# Fitting a minibinder to a PadR family regulator

How can a small helical protein complement a surface that mixes charged side chains, tyrosine rings and exposed backbone? Charges need partners, rings need cover, and buried polar groups need hydrogen bonds. This is the problem that a PadR family transcriptional regulator from Acetobacteraceae poses for a 77-residue minibinder. All structures and binding outcomes here are computed predictions, with nothing measured experimentally.

Target sequence: MGCAPGVARQRGGGGCGLGLGIGRRRGRVFDNGDLRLLIMALLAEKPRHGYEIIKALEQCVGQGYSPSPGVIYPTLTLLEELGHASVTEERAGRRLYALTEAGAADLEPNRPAVEAILSRLAAGPAHRGIPPQVLRAMEALAGSVRARVQARPLDAAGIEAVAAAIDAAARAIEDL

Starting binder, the initial lead: SLRALFRRFAEERGDEEAEEFYENFLRFARHDPEAYRRFARALRRGDRREARRLFERYLPDFLDFFDAFVEFARRNQ

Here is the predicted structure of the unmutated complex.
């Protein structure tokens, strides 16, 4: 699959305005059908654990996008039930998913659709709905962390302090 | 707090898999706050069956941590 952008030109409004379910209009980037195709494309590259699929999607889409585990894992179960993915359990709960021949056959006619989905996601901001002042603060925080780590490696206490500060901010926000 | 318990559990184990566990817990908490609250409540009440059901649904890649995490949470109340 690769994370190569922009092979299909985006047209405004069409796919984004077509909600297939009530939840689609709550700021979701794409529907579960789109997600199924992206997962299959990732498995076509190599076998992956569920959490590795989540991380690969975050990396491929970028812009702060993070898929829900509550959506990814049922989608993997569906693919297994359809015979499009197979699973090997490496140890209790640690499943490795691979694309089957049937899955590859289903994916190939949909390669252009995968490219269109990736292009649409690359054009859409993952920060939709966040007030600009909050977004700027989040970007500044990320920049501060990046700059500090790049300047000099943090020791274990420094890493813990940074993580704790971020966790405290998250808790404070949750309590609003 | 449950978030702090997850972080402390991962820190005490100190390996990459524990870090992945914590990262995936954060995704769970962010995306499914109602389920997160149910999980936290199940742990407080000692409802192991409900805690496992939610863990299997949202953190299935980390089931080998479940028993150890529940015991850790119980000890740290």
């Amino acid at each position: 699959m690769g994370c190569a952008p922009g092979v299909a030109r985006q047209r405004g409004g069409g796919g984004c305005g077509l909600g297939l379910g009530i939840g689609r209009r709550r700021g979701r980037v794409f529907d579960n059908g789109d997600l199924r195709l992206l997962i299959m494309a990732l498995l076509a590259e190599k076998p992956r654990h569920g959490y590795e699929i989540i991380k690969a999607l975050e990396q491929c889409v970028g812009q702060g996008y993070s898929p829900s585990p509550g959506v990814i894992y049922p989608t993997l179960t569906l693919l297994e039930e359809l015979g499009h993915a197979s699973v090997t359990e490496e140890r209790a709960g640690r499943r490795l998913y691979a694309l089957t021949e049937a899955g590859a056959a289903d994916l190939e006619p949909n390669r252009p659709a995968v490219e269109a989905i990736l292009s649409r996601l690359a054009a859409g901001p993952a920060h939709r709905g966040i007030p600009p002042q909050v977004l700027r603060a989040m970007e500044a925080l990320a920049g501060s962390v990046r700059a500090r780590v790049q300047a000099r490696p943090l020791d274990a206490a420094g890493i813990e302090a940074v993580a704790a500060a971020i966790d405290a901010a998250a808790r404070a926000i949750e309590d609003l | 707090s449950l978030r702090a318990l997850f972080r402390r559990f991962a820190e005490e184990r100190g390996d990459e898999e524990a870090e992945e566990f914590y990262e995936n817990f954060l995704r769970f908490a962010r995306h499914d706050p109602e389920a997160y609250r149910r999980f936290a409540r199940a742990l407080r009440r000692g409802d192991r069956r409900e805690a496992r059901r939610l863990f299997e649904r949202y953190l299935p890649d980390f089931l080998d941590f479940f028993d150890a995490f529940v015991e850790f949470a119980r000890r740290n109340q």

Target residues are always labelled as such; all others belong to the binder.

## 1. H31Y

Q: H31, in helix 2, hydrogen-bonds to the backbone of target S66 and touches target P67 and S68. Predict the effect of H31Y on complex formation.

A: Complex formation is predicted to be favoured, making this mutant the current lead. Y31 hydrogen-bonds to target E58 and the backbone of target Q63, so its longer reach probably helps.

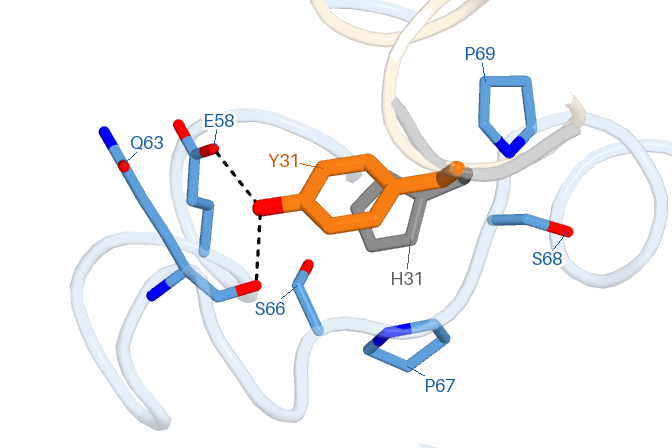
H31Y near target E58, Q63 and S66, with the old binder overlaid on the new pose (old side chain gray, new orange, target residues blue). Throughout, dashed lines are the polar contacts of just the one model drawn; some don't hold up in repeat predictions, and the text doesn't count them.

## 2. E17M, Y31H, D32E

Q: E17, in helix 2, forms salt bridges with target R91 and R94. Y31 bonds to target E58 and Q63, and loop residue D32 to target S68 and G70. Is E17M/Y31H/D32E worth pursuing?

A: Yes, it is predicted to bind better and becomes the current lead. M17 lies against target Y51 and R94, H31 regains its original contacts, and E32 bonds to target S68. Methionine may supply useful nonpolar cover, but its contribution is not isolated.

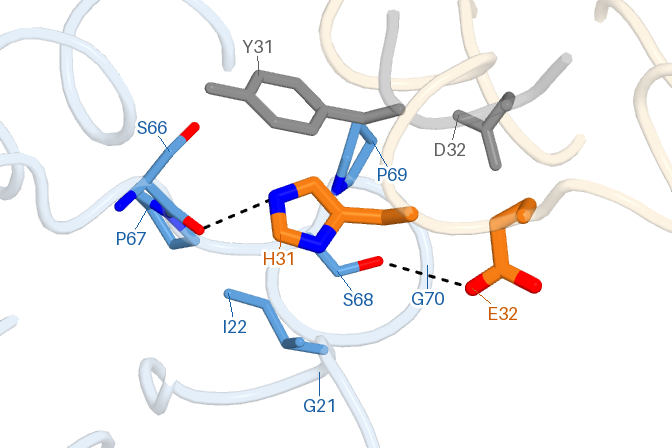
Y31H and D32E beside target S66, P67, S68 and G70.

## 3. E56R, Y58F, D64E

Q: In helix 4, E56 has no lasting target contact and Y58 rests on target G70. In helix 5, D64 touches target A92 and pairs with target R94. Does E56R/Y58F/D64E gain or lose affinity?

A: Neither; predicted affinity is roughly conserved, and the current lead stays. F58 and E64 keep the same partners, suggesting that the hydroxyl is dispensable and a longer acid fits.

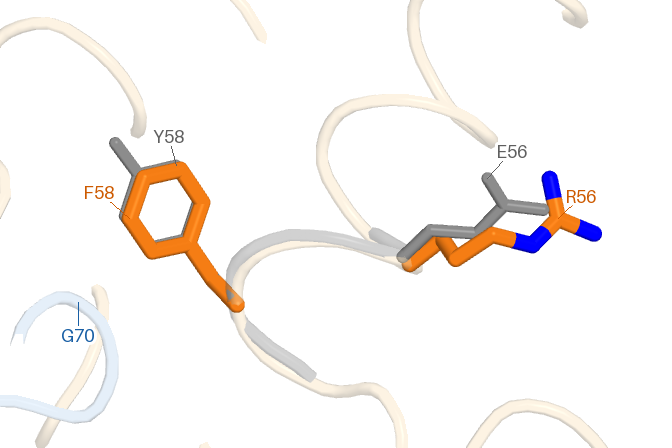
Y58F and E56R, shown with target G70.

## 4. D61Q

Q: Loop residue D61 hydrogen-bonds to target Y73 and the backbone of target Y51, while its own backbone bonds to target R94. How is binding affected by D61Q?

A: Very negatively, in the prediction, and the mutation is dropped. No reliable binding arrangement emerges. A short, charged carboxylate probably suits these hydrogen-bond donors better than a longer, neutral amide.

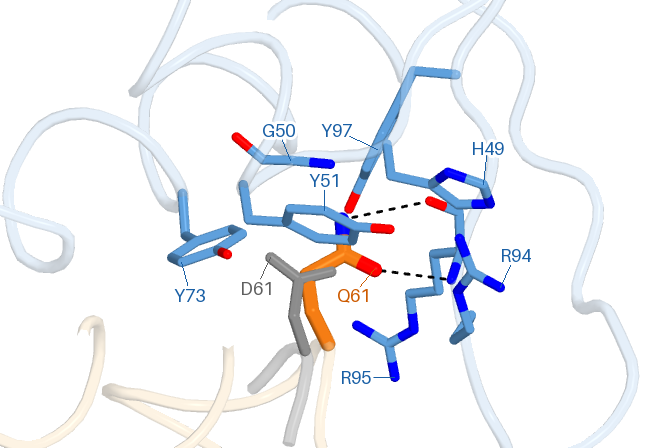
D61Q among target G50, Y51, Y73 and R94.

## 5. M17D, Y58I, D64Y

Q: M17 touches target Y51 and R94, Y58 meets target G70, and D64 pairs with target R94. Should M17D/Y58I/D64Y be considered a downgrade?

A: Yes, a large predicted downgrade, so it is discarded. D17 gains a salt bridge to target R94 but leaves target Y51, I58 loses target G70, and Y64 keeps contact without charge pairing. The new bridge apparently cannot offset these losses.

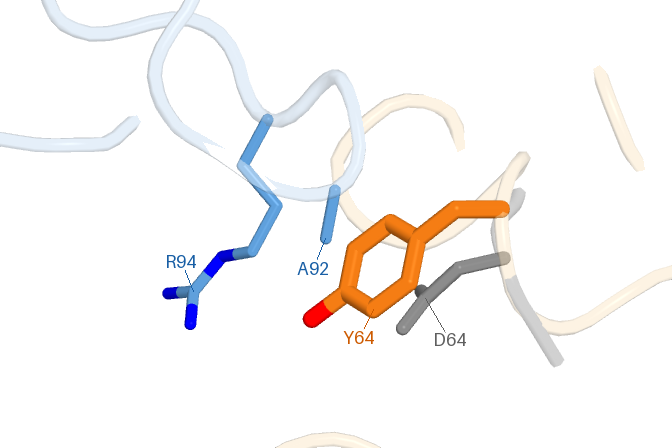
D64Y beside target A92 and R94.

## 6. N24M

Q: N24, in helix 2, only grazes target Y51 and I54. Predict the effect of N24M on complex formation.

A: Complex formation is predicted to be essentially unaffected, so N24 stays. M24 settles against both residues while R27 loses contact with target I54, perhaps an even trade.

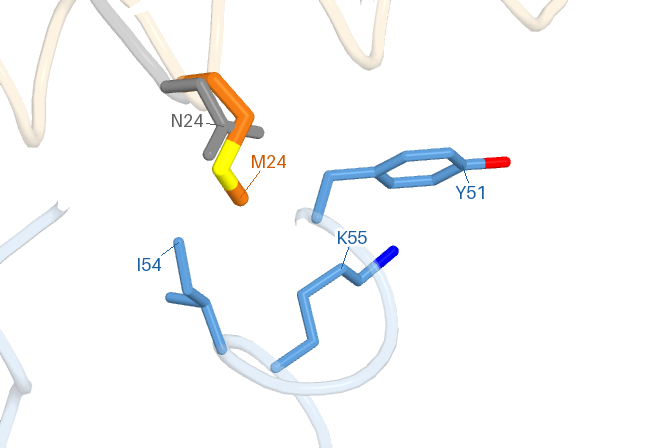
N24M near target Y51, I54 and K55.

## 7. P60M

Q: Loop residue P60 sits against target Y73. Is P60M worth pursuing?

A: No, it is predicted to bind much more weakly. The binder shifts, M60 merely brushes target R95, and E32 loses its bond to target S68. Proline's rigid ring probably both fits the tyrosine and shapes the loop carrying D61.

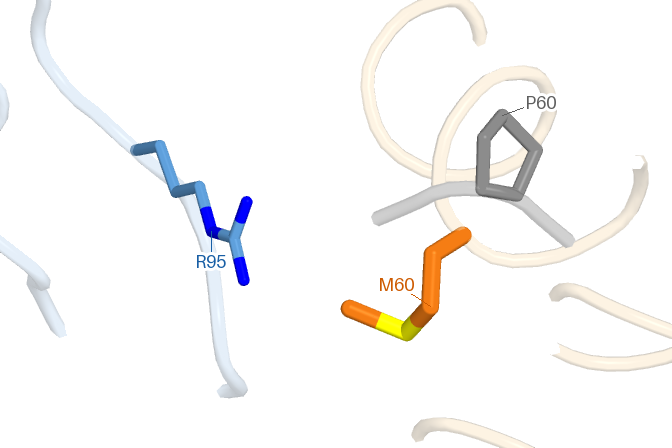
P60M near target R95, with the old binder overlaid on the new pose.

## 8. E20H, F62M, F65D

Q: E20, in helix 2, pairs with target K55 and, like loop residue F62, touches target Y51. F65, in helix 5, grazes target R94. Does E20H/F62M/F65D gain or lose affinity?

A: It loses a great deal of predicted affinity and is set aside. H20 lacks the salt bridge, D65 remains peripheral, and neither M62 nor D61 nestles against target Y51. Uncovering that ring may outweigh the salt bridges gained elsewhere.

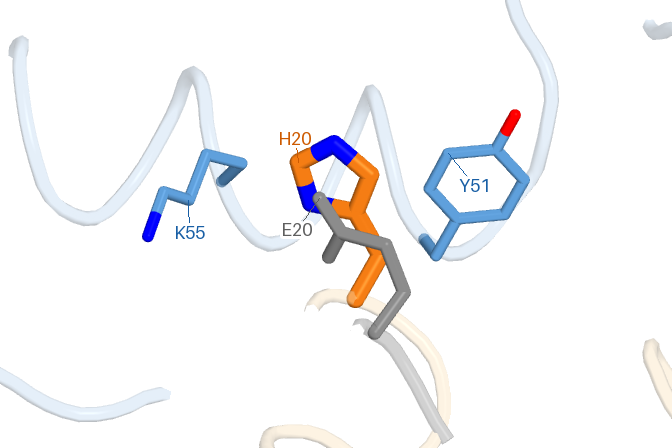
E20H beside target Y51 and K55.

## 9. E32Q, Y58W, F62L

Q: E32 bonds to target S68, Y58 meets target G70, and F62 touches target Y51. Is E32Q/Y58W/F62L a downgrade?

A: Yes, a severe one in the model, and the current lead stands. The placement is too uncertain for contacts to explain why. Tryptophan could crowd the site, or leucine could cover the tyrosine poorly.

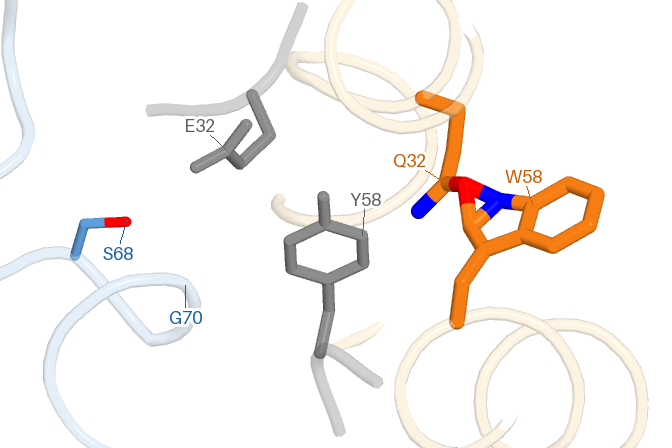
Y58W and E32Q near target S68 and G70, with the mutant overlaid on the earlier pose.

## 10. N24T, D61N, F65L

Q: N24 lightly touches target Y51 and I54, D61 bonds with target Y51, Y73 and R94, and F65 skims target R94. Predict the effect of N24T/D61N/F65L on complex formation.

A: Complex formation is predicted to be strongly disfavoured, with no dependable pose, and nothing is kept. Asparagine preserves aspartate's size without its charge. Alongside D61Q, this suggests that the charge matters, although the other mutations may contribute.

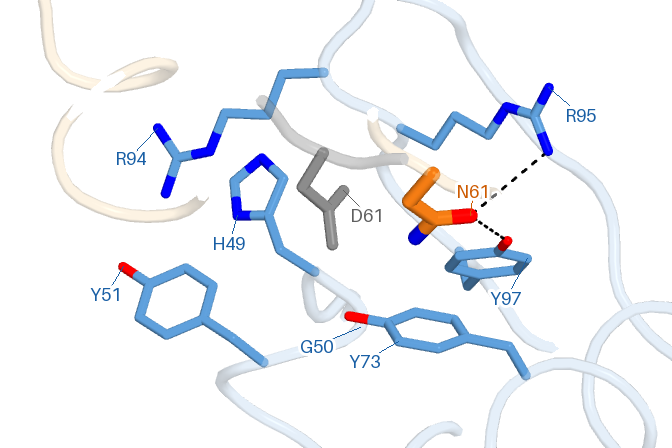
D61N among target G50, Y51, Y73 and R94.

## 11. E20G, H31V, P60W

Q: E20 pairs with target K55, H31 bonds to target S66, and P60 rests on target Y73. Is E20G/H31V/P60W worth pursuing?

A: No, modelled binding is much poorer. The binder moves, G20 loses contact, and V31 touches target S66 without a hydrogen bond. W60 reaches target Y73 and R95, yet D61 loses its backbone bond to target R94. Loop distortion is again plausible, among several possible causes.

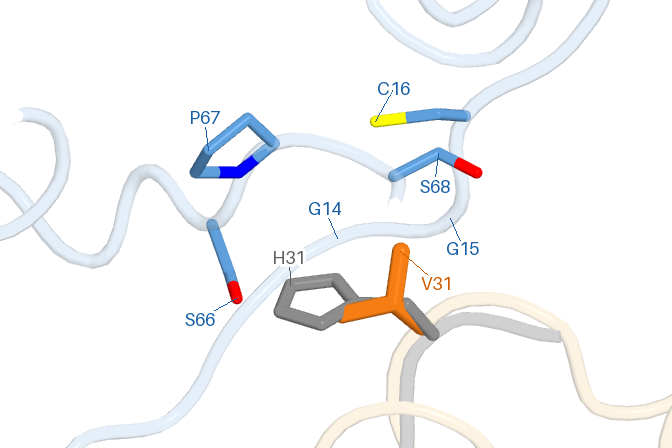
H31V near target S66, P67 and S68, with the old binder overlaid on the new pose.

## 12. F28Y, P60I, F62R

Q: F28, in helix 2, grazes target P69, while P60 and F62 cover target Y73 and Y51, respectively. Does F28Y/P60I/F62R gain or lose affinity?

A: Predicted affinity falls sharply, so the current lead remains. No trustworthy complex emerges. Replacing both neighbours of D61 may disrupt the loop, and arginine may be unwelcome near target R94 and R95.

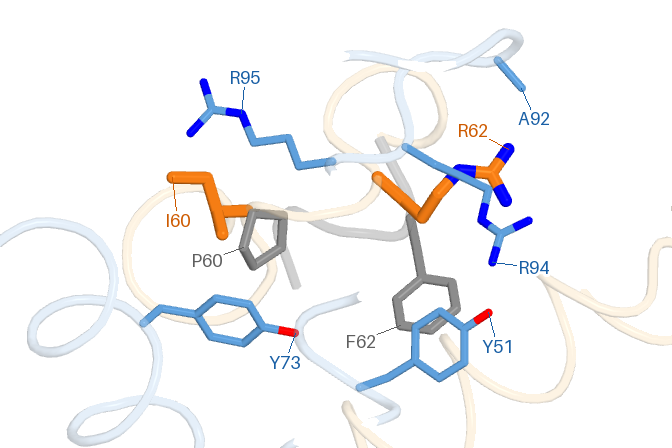
P60I and F62R near target Y51, Y73, R94 and R95.

## 13. Y58F, L59F, D64E

Q: Y58 meets target G70, loop residue L59 has no persistent target contact, and D64 engages target A92 and R94. How is binding affected by Y58F/L59F/D64E?

A: Positively, by prediction, and this becomes the current lead. F58 and E64 keep the same partners, and F59 stays off the target. Elsewhere, D61 adds a bond to the backbone of target G50, N24 meets target P69, and H31 leaves target P67. Mutant 3 shares Y58F and D64E without gaining, so F59 may help by adjusting the loop, although E56R clouds that comparison.

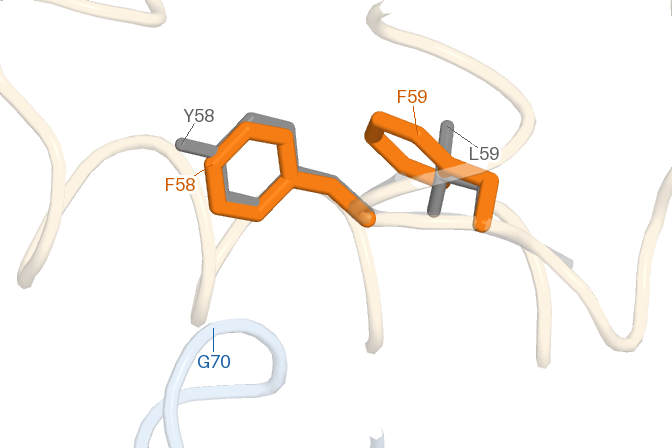
Y58F and L59F, shown with target G70.

## 14. R27I

Q: R27, in helix 2, lies along target I54 and P69 and forms a salt bridge with target E58. Is R27I a downgrade?

A: Yes, a predicted downgrade, so R27 stays. I27 touches target I54 and E58 but cannot pair charges, and contact with target P69 disappears. R30 takes over the salt bridge, apparently without replacing everything the long side chain of R27 provides.

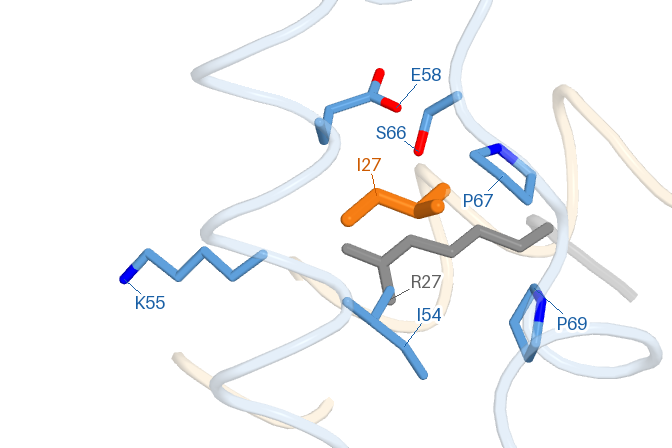
R27I near target I54, E58 and P69.

## 15. M17A, N24Y, R30Y

Q: M17 touches target Y51 and R94, N24 meets target P69, and R30, also in helix 2, brushes target G64 and S66. Predict the effect of M17A/N24Y/R30Y on complex formation.

A: Complex formation is predicted to be heavily disfavoured, and the mutant is dropped. A17 loses contact, Y24 meets target Y51, P69 and Y73, and Y30 skims target G17 and L20. The binder shifts, taking R27 off target I54 and P69. Lost methionine cover or added bulk at position 24 could be responsible.

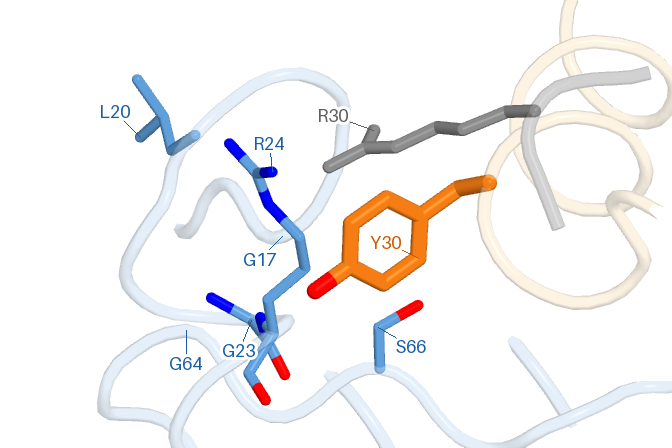
R30Y with target G17, L20, G64 and S66.

## What the target wants

The best design is mutant 13, which carries E17M, D32E, Y58F, L59F and D64E and is predicted to bind far better than the start.

Final sequence: SLRALFRRFAEERGDEMAEEFYENFLRFARHEPEAYRRFARALRRGDRREARRLFERFFPDFLEFFDAFVEFARRNQ

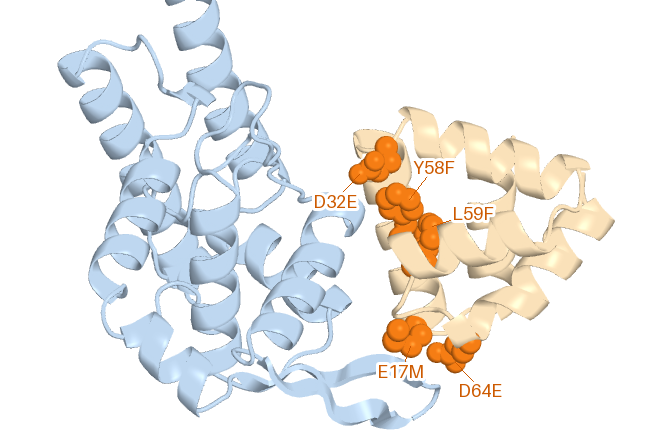
The final complex, with the target pale blue, the binder pale orange and side chains that differ from the start as orange spheres.

The predictions favour a loop with proline at 60, aspartate at 61 and probably phenylalanine at 62, which covers target Y51 and Y73 and hydrogen-bonds to nearby backbone. Single mutations support P60 and D61 most directly. Around this loop, the best design places phenylalanine at 58 against target G70, phenylalanine at 59 off the interface, and an acid at 64 for target R94.

Along helix 2, the predictions favour arginine at 27 for target E58. Combined mutations also suggest a long nonpolar side chain at 17 for target Y51 and an acid at 20 for target K55. Position 31 accommodates a hydrogen-bonding ring, with tyrosine beating histidine in the only direct comparison.

The changes to avoid, on these predictions, are neutralising D61, replacing P60, trading R27 for a short nonpolar residue and stripping cover from target Y51. New contacts alone are no sign of improvement, especially when the binder shifts to make them.